User: The target is the Saposin B-type domain-containing protein from Dipteronia sinensis.

Target sequence: MSILKSDPWTALADLPQLSLISIELAIKQADSNIKSFTEIVANSTDPQITRRCSPCVGIYKDIKSLVQEAHHISELKHYADITEIFDASLHLAYKCAALCSVNSIALDPLSQDMISRCETCQSVNKYMVSQSA

Starting binder: SFSKYAKALLLVAEAVQKNGGKMTKEEILDIFEEIAEELADDDDDDDDDESEYEIALDIMEEILDALEDLYEKQ

Predicted complex (target, then binder):
């Protein structure tokens, strides 16, 4: 037997739930980026793109592991322990953007998507830490 | 930078809470767009804001979809 909750939008203000969902979106993006960079490396006819983007497969595997760890820590509600993880994840995403980009002014779309999702997670997490202090 | 759109997300969450959660997905997205536009207008960094805004909308919509899915599983 299950008691119907209020509509789904009340859960948007449930900050622990928001933290978990934001991290899940970051995991999905990291997983998607692993697949996309693998495809780019395997199928590109431009050897400069292949060489420059090749490290990004490994980099995004590392990002996925970090963000999965952050999800675990968020389940435990240990929000202060998450802060370094997203700093490390952002560093790696920027590293990949620098390696694979042909235009140093603009980030490539895959890295921009990942950076934005990590920044969302970081903002939610920083807010959670400020509320728990 | 993108952080203003993450702030808009948190302000939308507050608005939904104050409205008792009785809002449609479309109403929530409309409020997000209004807040995000106001935050962008106060910031003189207009380079890449359109692409960041589009990513922020996508993230907000994906969060709402995830919440809807969780509600339906209950």
């Amino acid at each position: 037997m299950s008691i119907l909750k209020s509509d789904p939008w009340t859960a948007l203000a449930d900050l622990p739930q928001l933290s978990l969902i934001s991290i899940e979106l970051a995991i999905k993006q990291a997983d998607s980026n692993i697949k996309s960079f693998t495809e780019i490396v395997a199928n590109s006819t431009d050897p400069q793109i292949t060489r420059r983007c090749s490290p990004c497969v490994g980099i995004y595997k590392d990002i996925k592991s970090l963000v999965q760890e952050a999800h675990h820590i968020s389940e435990l509600k240990h929000y202060a322990d998450i802060t370094e993880i997203f700093d490390a994840s952002l560093h790696l995403a920027y590293k990949c953007a620098a390696l694979c980009s042909v235009n140093s002014i603009a980030l490539d779309p895959l890295s921009q998507d990942m950076i934005s999702r990590c920044e969302t997670c970081q903002s939610v997490n920083k807010y959670m830490v400020s509320q728990s202090a | 930078s993108f952080s203003k759109y993450a702030k808009a997300l948190l302000l939308v969450a507050e608005a939904v809470q104050k409205n008792g959660g009785k809002m449609t997905k479309e109403e929530i997205l409309d409020i997000f767009e209004e807040i995000a536009e106001e935050l962008a207008d106060d910031d003189d960094d207009d380079d890449d804001d359109e692409s960041e805004y589009e990513i922020a909308l996508d993230i907000m919509e994906e969060i709402l979809d995830a919440l809807e899915d969780l509600y339906e599983k209950q």

Reply: All structures and effects described here come from computation, not experiment.

User: What happens with binder mutations Gly20Gln, Ile59Val and Leu64Asp?

Reply: Loop residue Gly20 grazes target Thr10; on helix 3, Ile59 meets target Ser116 and Arg117, and Leu64 meets target Trp9. The result is a large predicted loss, with no reliable placement of the binder. A charge beside tryptophan may be costly, though the mutations are not separated.

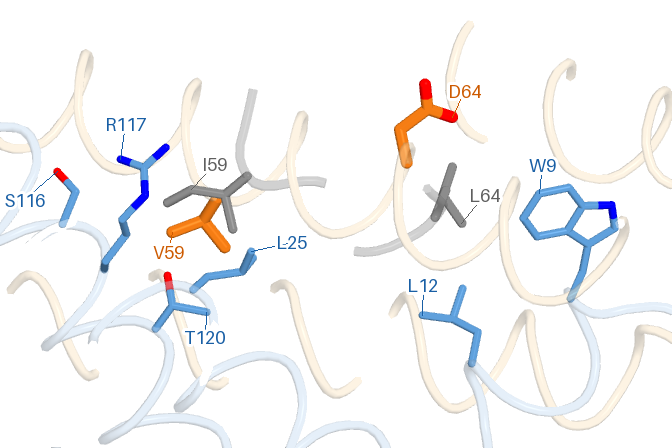
Ile59Val and Leu64Asp overlaid on the starting pose (old side chains gray, new orange), with target Trp9, Ser116 and Arg117 in blue. Each close-up shows one of several predicted models, with close polar atoms joined by dashes; the description keeps to bonds found in a majority of the models.

User: And Gln17Lys, Asp41Glu and Asp47Glu?

Reply: Gln17, on helix 1, touches target Ala13; neither aspartate has a steady partner. The predicted loss is large. No convincing complex forms, which the contacts do not explain.

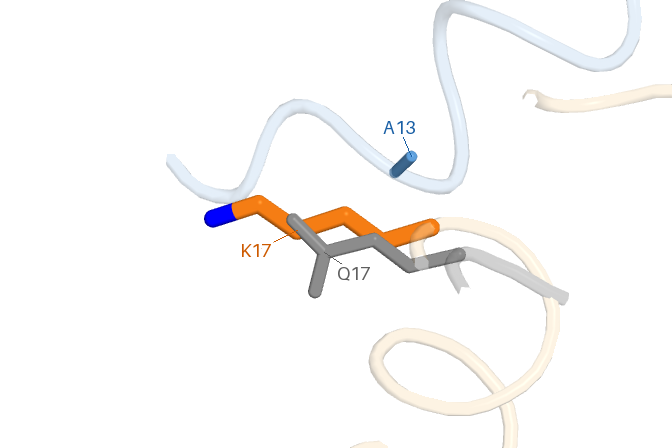
Gln17Lys beside target Ala13.

User: What about Gln17Leu, Glu52Asp and Ile59Thr?

Reply: Gln17 meets target Ala13, Glu52 skims target Gln112, and Ile59 lies against target Ser116 and Arg117. This variant suffers a large predicted loss and has no dependable pose. Threonine may offer too little nonpolar surface at 59.

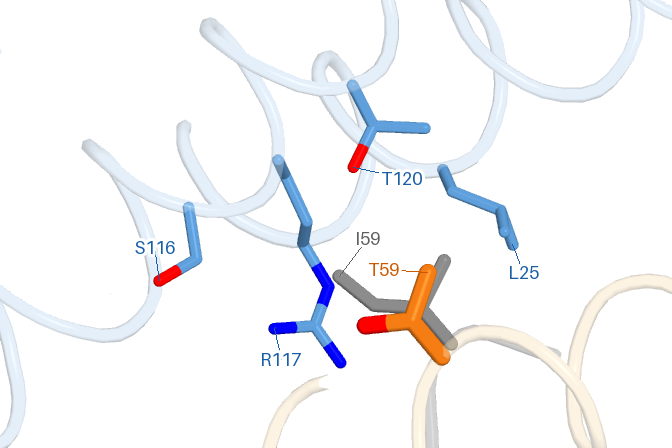
Ile59Thr on the starting pose, near target Ser116 and Arg117.

User: How do Leu9Tyr, Val16Ala and Leu67Gly fare?

Reply: Leu9 brushes target Leu12, Leu18, Thr120 and Val124. Val16 covers target Trp9 and Leu12, and Leu67 target Ala11, Leu12 and Ile21. A large predicted loss follows, leaving the placement uncertain. Alanine probably sacrifices hydrophobic packing, while glycine may loosen helix 3.

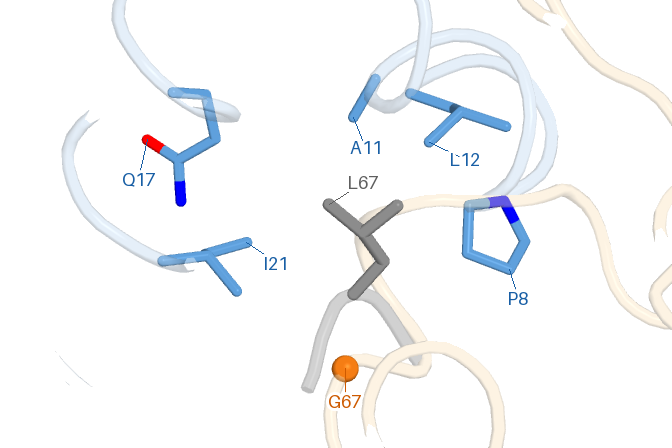
Leu67Gly on the starting pose, with target Ala11, Leu12 and Ile21.

User: And Glu62Leu, Ile63Trp and Glu68Asp?

Reply: Glu62 forms a salt bridge with target Arg117 and touches target Leu25. Ile63 meets target Leu18 and Ile21, and Glu68 target Trp9. The prediction is a large loss, without a settled pose. Removing the charge pair and inserting a bulky ring could both contribute.

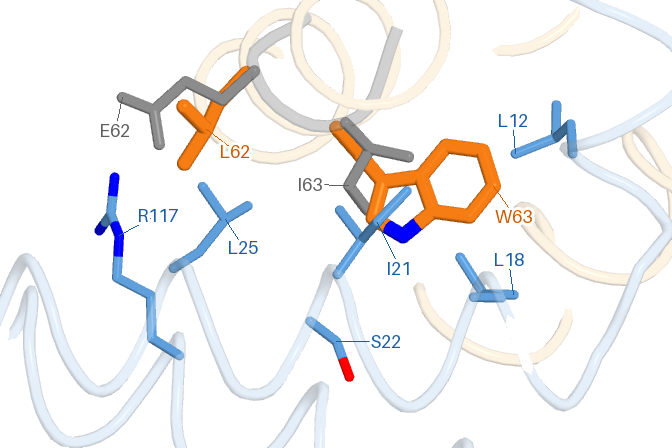
Ile63Trp and Glu62Leu on the starting pose, with target Ile21, Leu25 and Arg117.

User: What do Leu9Ile, Gln17Lys and Tyr71Gln do?

Reply: Leu9 makes only glancing contacts, Gln17 touches target Ala13, and Tyr71 lies along target Ser6, Asp7 and Pro8. Together the mutations bring a predicted gain, and this variant replaces the start as the reference. Ile9 grazes target Thr120, Lys17 keeps Ala13, and Gln71 keeps Pro8. Binder Leu10, Leu67 and Leu70 pick up target Val124, Trp9 and Gln17 respectively, suggesting better overall seating.

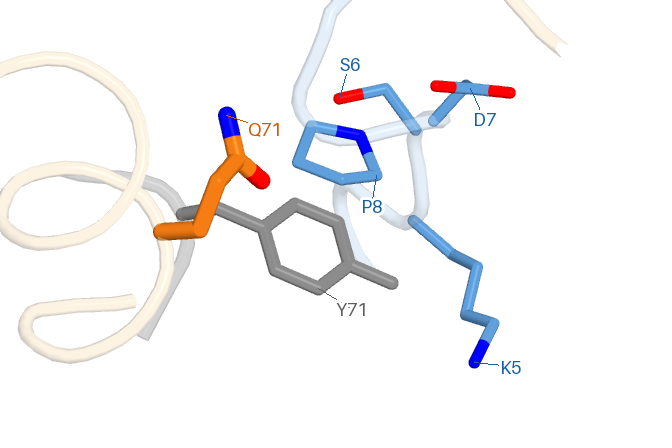
Tyr71Gln with target Ser6, Asp7 and Pro8.

User: What about Phe2Tyr, Lys22Arg and Lys25Leu?

Reply: Phe2 rests on target Ser116 and Glu119, Lys22 skims target Asp7, and Lys25, on helix 2, flanks target Trp9. A large loss is predicted, with no clear docking. Tyrosine's hydroxyl may fit poorly, or leucine may lack lysine's reach.

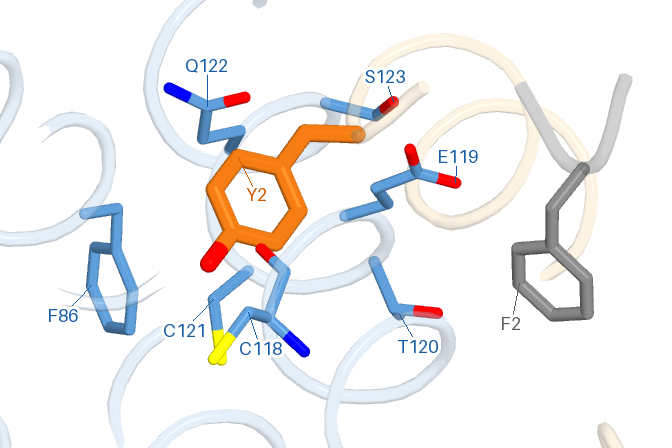
Phe2Tyr on the reference pose, near target Glu119 and Ser123.

User: And Ile59Leu, Leu67Ala and Leu70Ile?

Reply: Along helix 3, Ile59 meets target Ser116 and Arg117; Leu67 target Trp9, Ala11, Leu12 and Ile21; and Leu70 target Gln17. A predicted gain makes this the reference. Leu59 now contacts target Arg117 and Thr120, Ala67 touches only lightly, and Ile70 reaches target Ala11 and Ile21. Although binder Met60 loses target Leu12 and Ile63 loses target Leu18, less bulk at 67 may let the helix settle better.

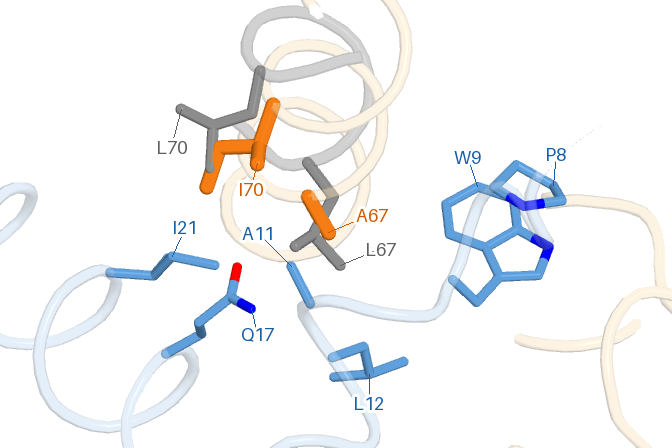
Leu67Ala and Leu70Ile with target Ala11, Leu12 and Ile21.

User: How about Leu10Ile, Leu59Phe and Gln71Tyr?

Reply: Leu10 contacts target Val124 and Tyr127, Leu59 target Arg117 and Thr120, and Gln71 target Pro8. The variant shows a large predicted loss. The new residues keep only Tyr127, Thr120 and Pro8 respectively. The binder shifts, separating its Ala13 from target Leu12 and its Val16 from target Trp9, perhaps because phenylalanine is too bulky at 59.

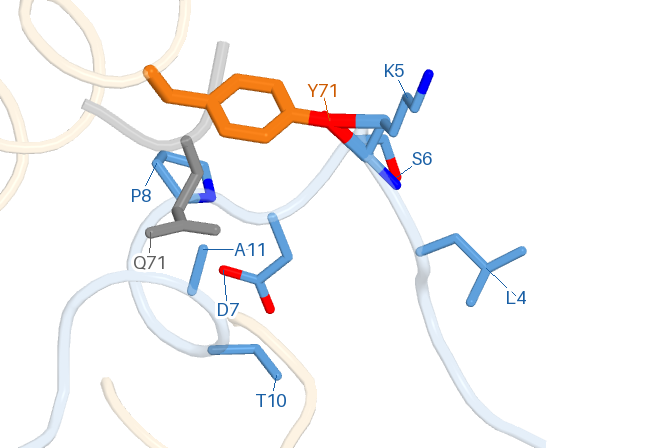
Gln71Tyr near target Pro8, Thr10 and Ala11.

User: What follows from Ala13Arg, Val16Ala and Ile55Phe?

Reply: Binder Ala13 and Val16 share target Leu12, Val16 also meets target Trp9, and Ile55 meets target Gln112. They give a large predicted loss and no trustworthy pose. A long, charged arginine probably suits that hydrophobic patch poorly.

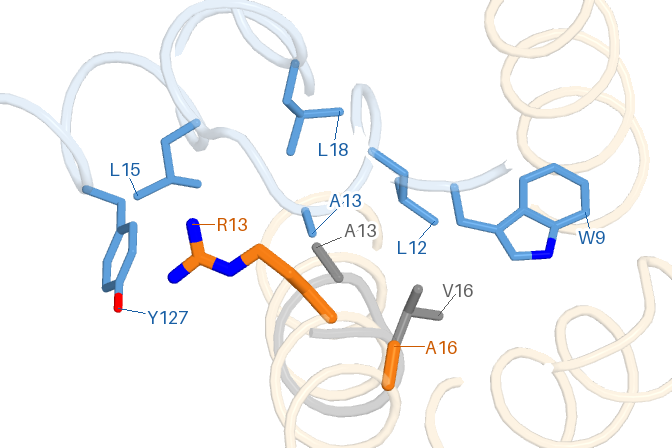
Ala13Arg and Val16Ala on the reference pose, with target Trp9 and Leu12.

User: And Ile9Asn, Val16Leu and Glu68Ile?

Reply: Ile9 grazes target Thr120, Val16 meets target Trp9 and Leu12, and Glu68 also borders Trp9. The predicted loss is large, and the docking unresolved. Asparagine may weaken the binder's core, while the others may disturb the fit around the tryptophan.

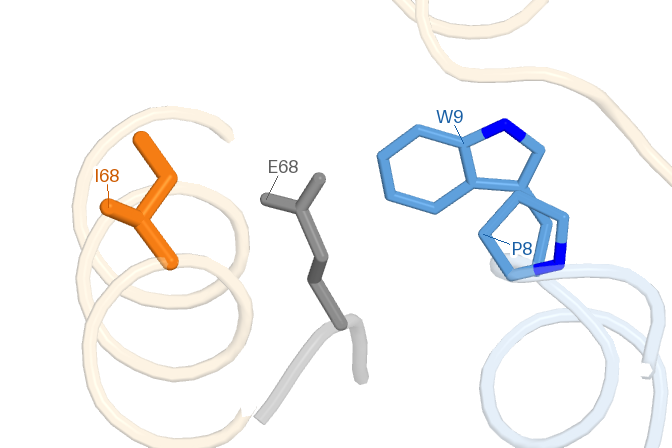
Glu68Ile on the reference pose, beside target Pro8 and Trp9.

User: What about Ala6Lys, Asp44Glu and Leu59Phe?

Reply: Ala6 lightly touches target Glu119, Thr120 and Ser123, Asp44 has no steady partner, and Leu59 meets target Arg117 and Thr120. Here comes a large predicted loss, with no reliable complex. Larger residues at 6 and 59 may crowd the target helix.

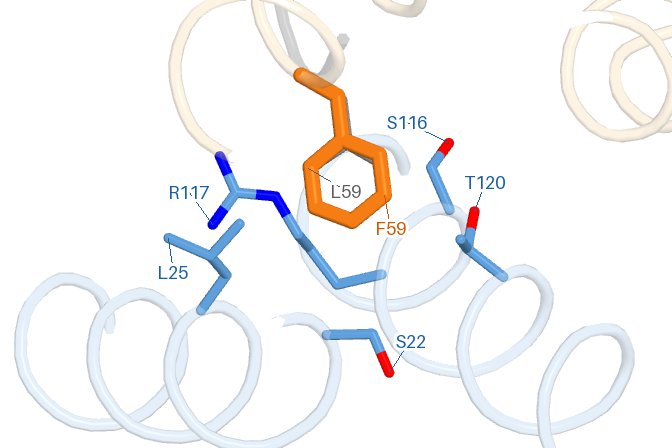
Leu59Phe with target Ser116, Arg117 and Thr120.

User: How do Phe2Leu, Ala66Ser and Ala67Ser fare?

Reply: Phe2 touches target Ser116, Ala66 target Ile21, and Ala67 skims the patch around target Leu12. The outcome is a large predicted loss, with placement in doubt. Losing the ring may cost packing, and serines probably match the nonpolar surface badly.

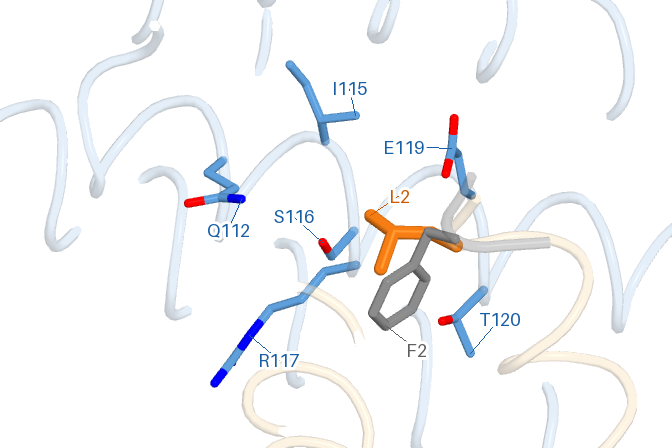
Phe2Leu on the reference pose, near target Ile115, Ser116 and Glu119.

User: And Leu10Val, Ile35Tyr and Ala56Met?

Reply: Leu10 lies against target Val124 and Tyr127; the other two lack steady target contacts. This yields a predicted gain and becomes the reference. Val10 adds target Ser123, Met56 reaches target Ser116, and Tyr35 stays off the interface. Binder Phe2 gains target Gln112, Ile115 and a backbone hydrogen bond to Glu119, while Glu62 leaves target Leu25. Trimming one side chain and lengthening another may improve the fit along this target helix.

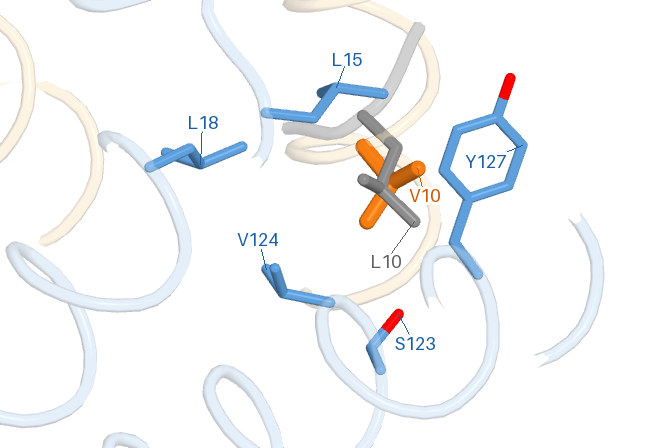
Leu10Val with target Ser123, Val124 and Tyr127.

User: What do Ala13Ile, Met56His and Glu62Gln do?

Reply: Binder Ala13 touches target Leu12, Met56 touches target Ser116, and Glu62 pairs with target Arg117. A large loss is predicted. In a shifted pose, Ile13 meets target Leu18, His56 hydrogen-bonds to Ser116, and Gln62 meets target Leu25. The new bond apparently cannot offset losing the salt bridge and much of binder Phe2's packing.

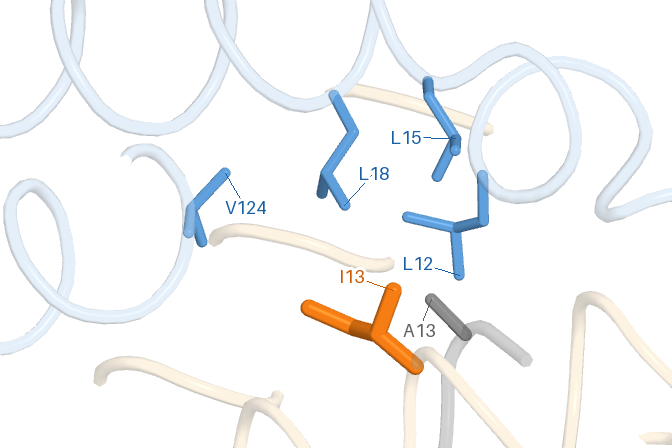
Ala13Ile near target Leu12 and Leu18.

User: How about Ala6Lys, Glu33Lys and Asp69Glu?

Reply: Only Ala6 has steady contacts, resting on target Thr120 with a backbone hydrogen bond to target Ser123. The variant takes a large predicted loss and finds no firm pose. Both variants containing Lys6 lose, suggesting limited room there, though neither isolates it.

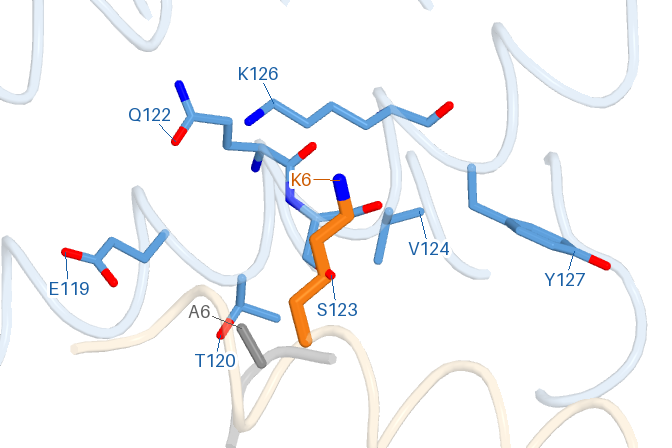
Ala6Lys on the reference pose, with target Thr120 and Ser123.

User: And Glu14Met, Asn19Arg and Gln74Thr?

Reply: Glu14 leans on target Tyr127 and hydrogen-bonds to it; the two loop residues have no steady partners. The prediction is essentially unchanged, so the reference stays. Met14 keeps the packing, suggesting the hydrogen bond is dispensable.

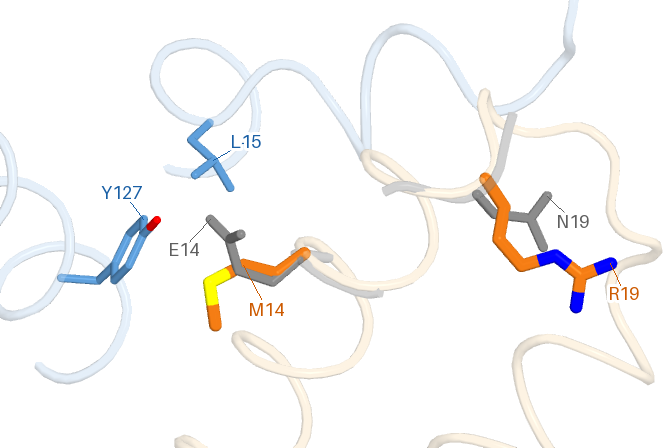
Glu14Met and Asn19Arg with target Leu15 and Tyr127.

User: What about Glu14Ser, Lys17Glu and Ala67Ile?

Reply: Glu14 engages target Tyr127, Lys17 target Ala13, and Ala67 target Ala11 and Leu12. The result is a large predicted loss. Glu17 and Ile67 keep those partners, but Ser14 loses Tyr127. Binder Val16 leaves Leu12, and backbone hydrogen bonds to target Glu119 disappear. Serine may be too short, and isoleucine may nudge the binder outward.

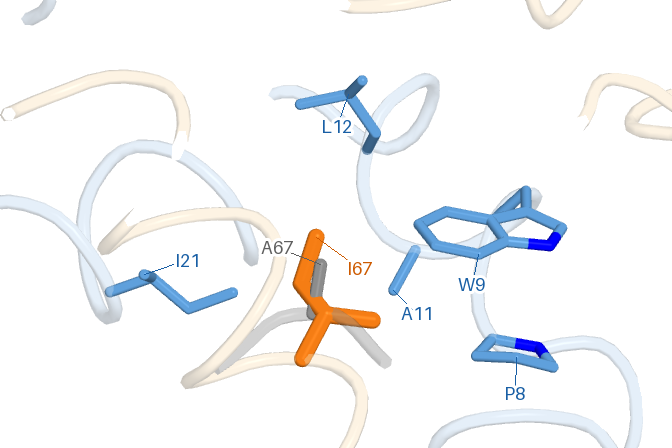
Ala67Ile beside target Ala11 and Leu12.

User: And Val10Phe, Lys17Arg and Ile70Leu?

Reply: Val10 contacts target Ser123, Val124 and Tyr127; Lys17 target Ala13; and Ile70 target Ala11, Gln17 and Ile21. The predicted loss is large, with no credible docking. Since earlier references accommodate Leu70, crowding by Phe10 is a likelier cause.

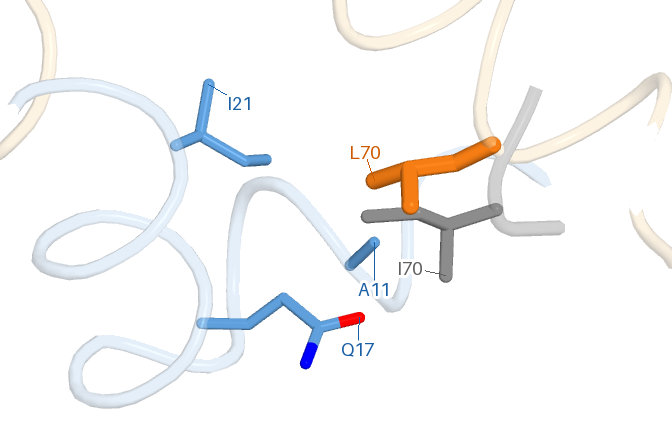
Ile70Leu on the reference pose, with target Ala11, Gln17 and Ile21.

User: Which design comes out best, and what does this target want?

Reply: The current reference, a large predicted gain over the start, carries Leu9Ile, Leu10Val, Gln17Lys, Ile35Tyr, Ala56Met, Ile59Leu, Leu67Ala, Leu70Ile and Tyr71Gln. Its interface is modelled with confidence.

Final binder: SFSKYAKAIVLVAEAVKKNGGKMTKEEILDIFEEYAEELADDDDDDDDDESEYEIMLDLMEEILDAAEDIQEKQ

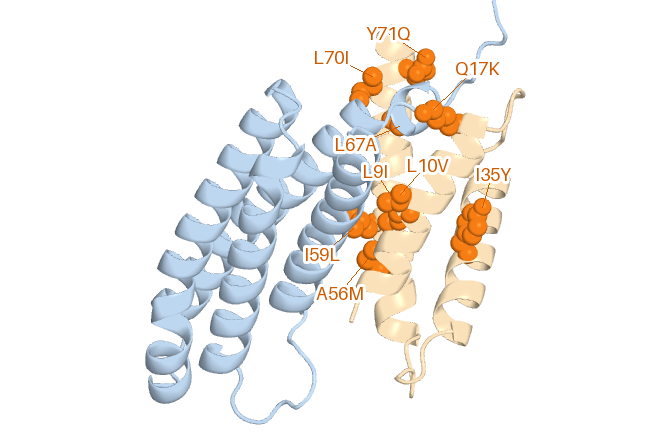
The final complex, with the target pale blue, the binder pale orange and mutated side chains as orange spheres.

The predictions favor covering two target surfaces, although grouped mutations leave individual preferences tentative. On the first, binder Val16, Lys25, Ile28, Leu64 and Glu68 surround target Trp9 with their side chains, and Met23 adds a backbone hydrogen bond. Small alanines at 13, 66 and 67, with Ile63 and Ile70, fit the nonpolar patch of target Ala11, Leu12 and Ile21.

Along the target helix from Gln112 to Tyr127, they favor a binder with aromatic Phe2, small Ala6, compact Val10, a long side chain at 14, nonpolar Ile55, Met56 and Leu59, and acidic Glu62 opposite target Arg117. They argue against bulk at binder positions 6, 10, 13, 59 and 63, against new polar groups at 64, 66 and 67, and against giving up the salt bridge.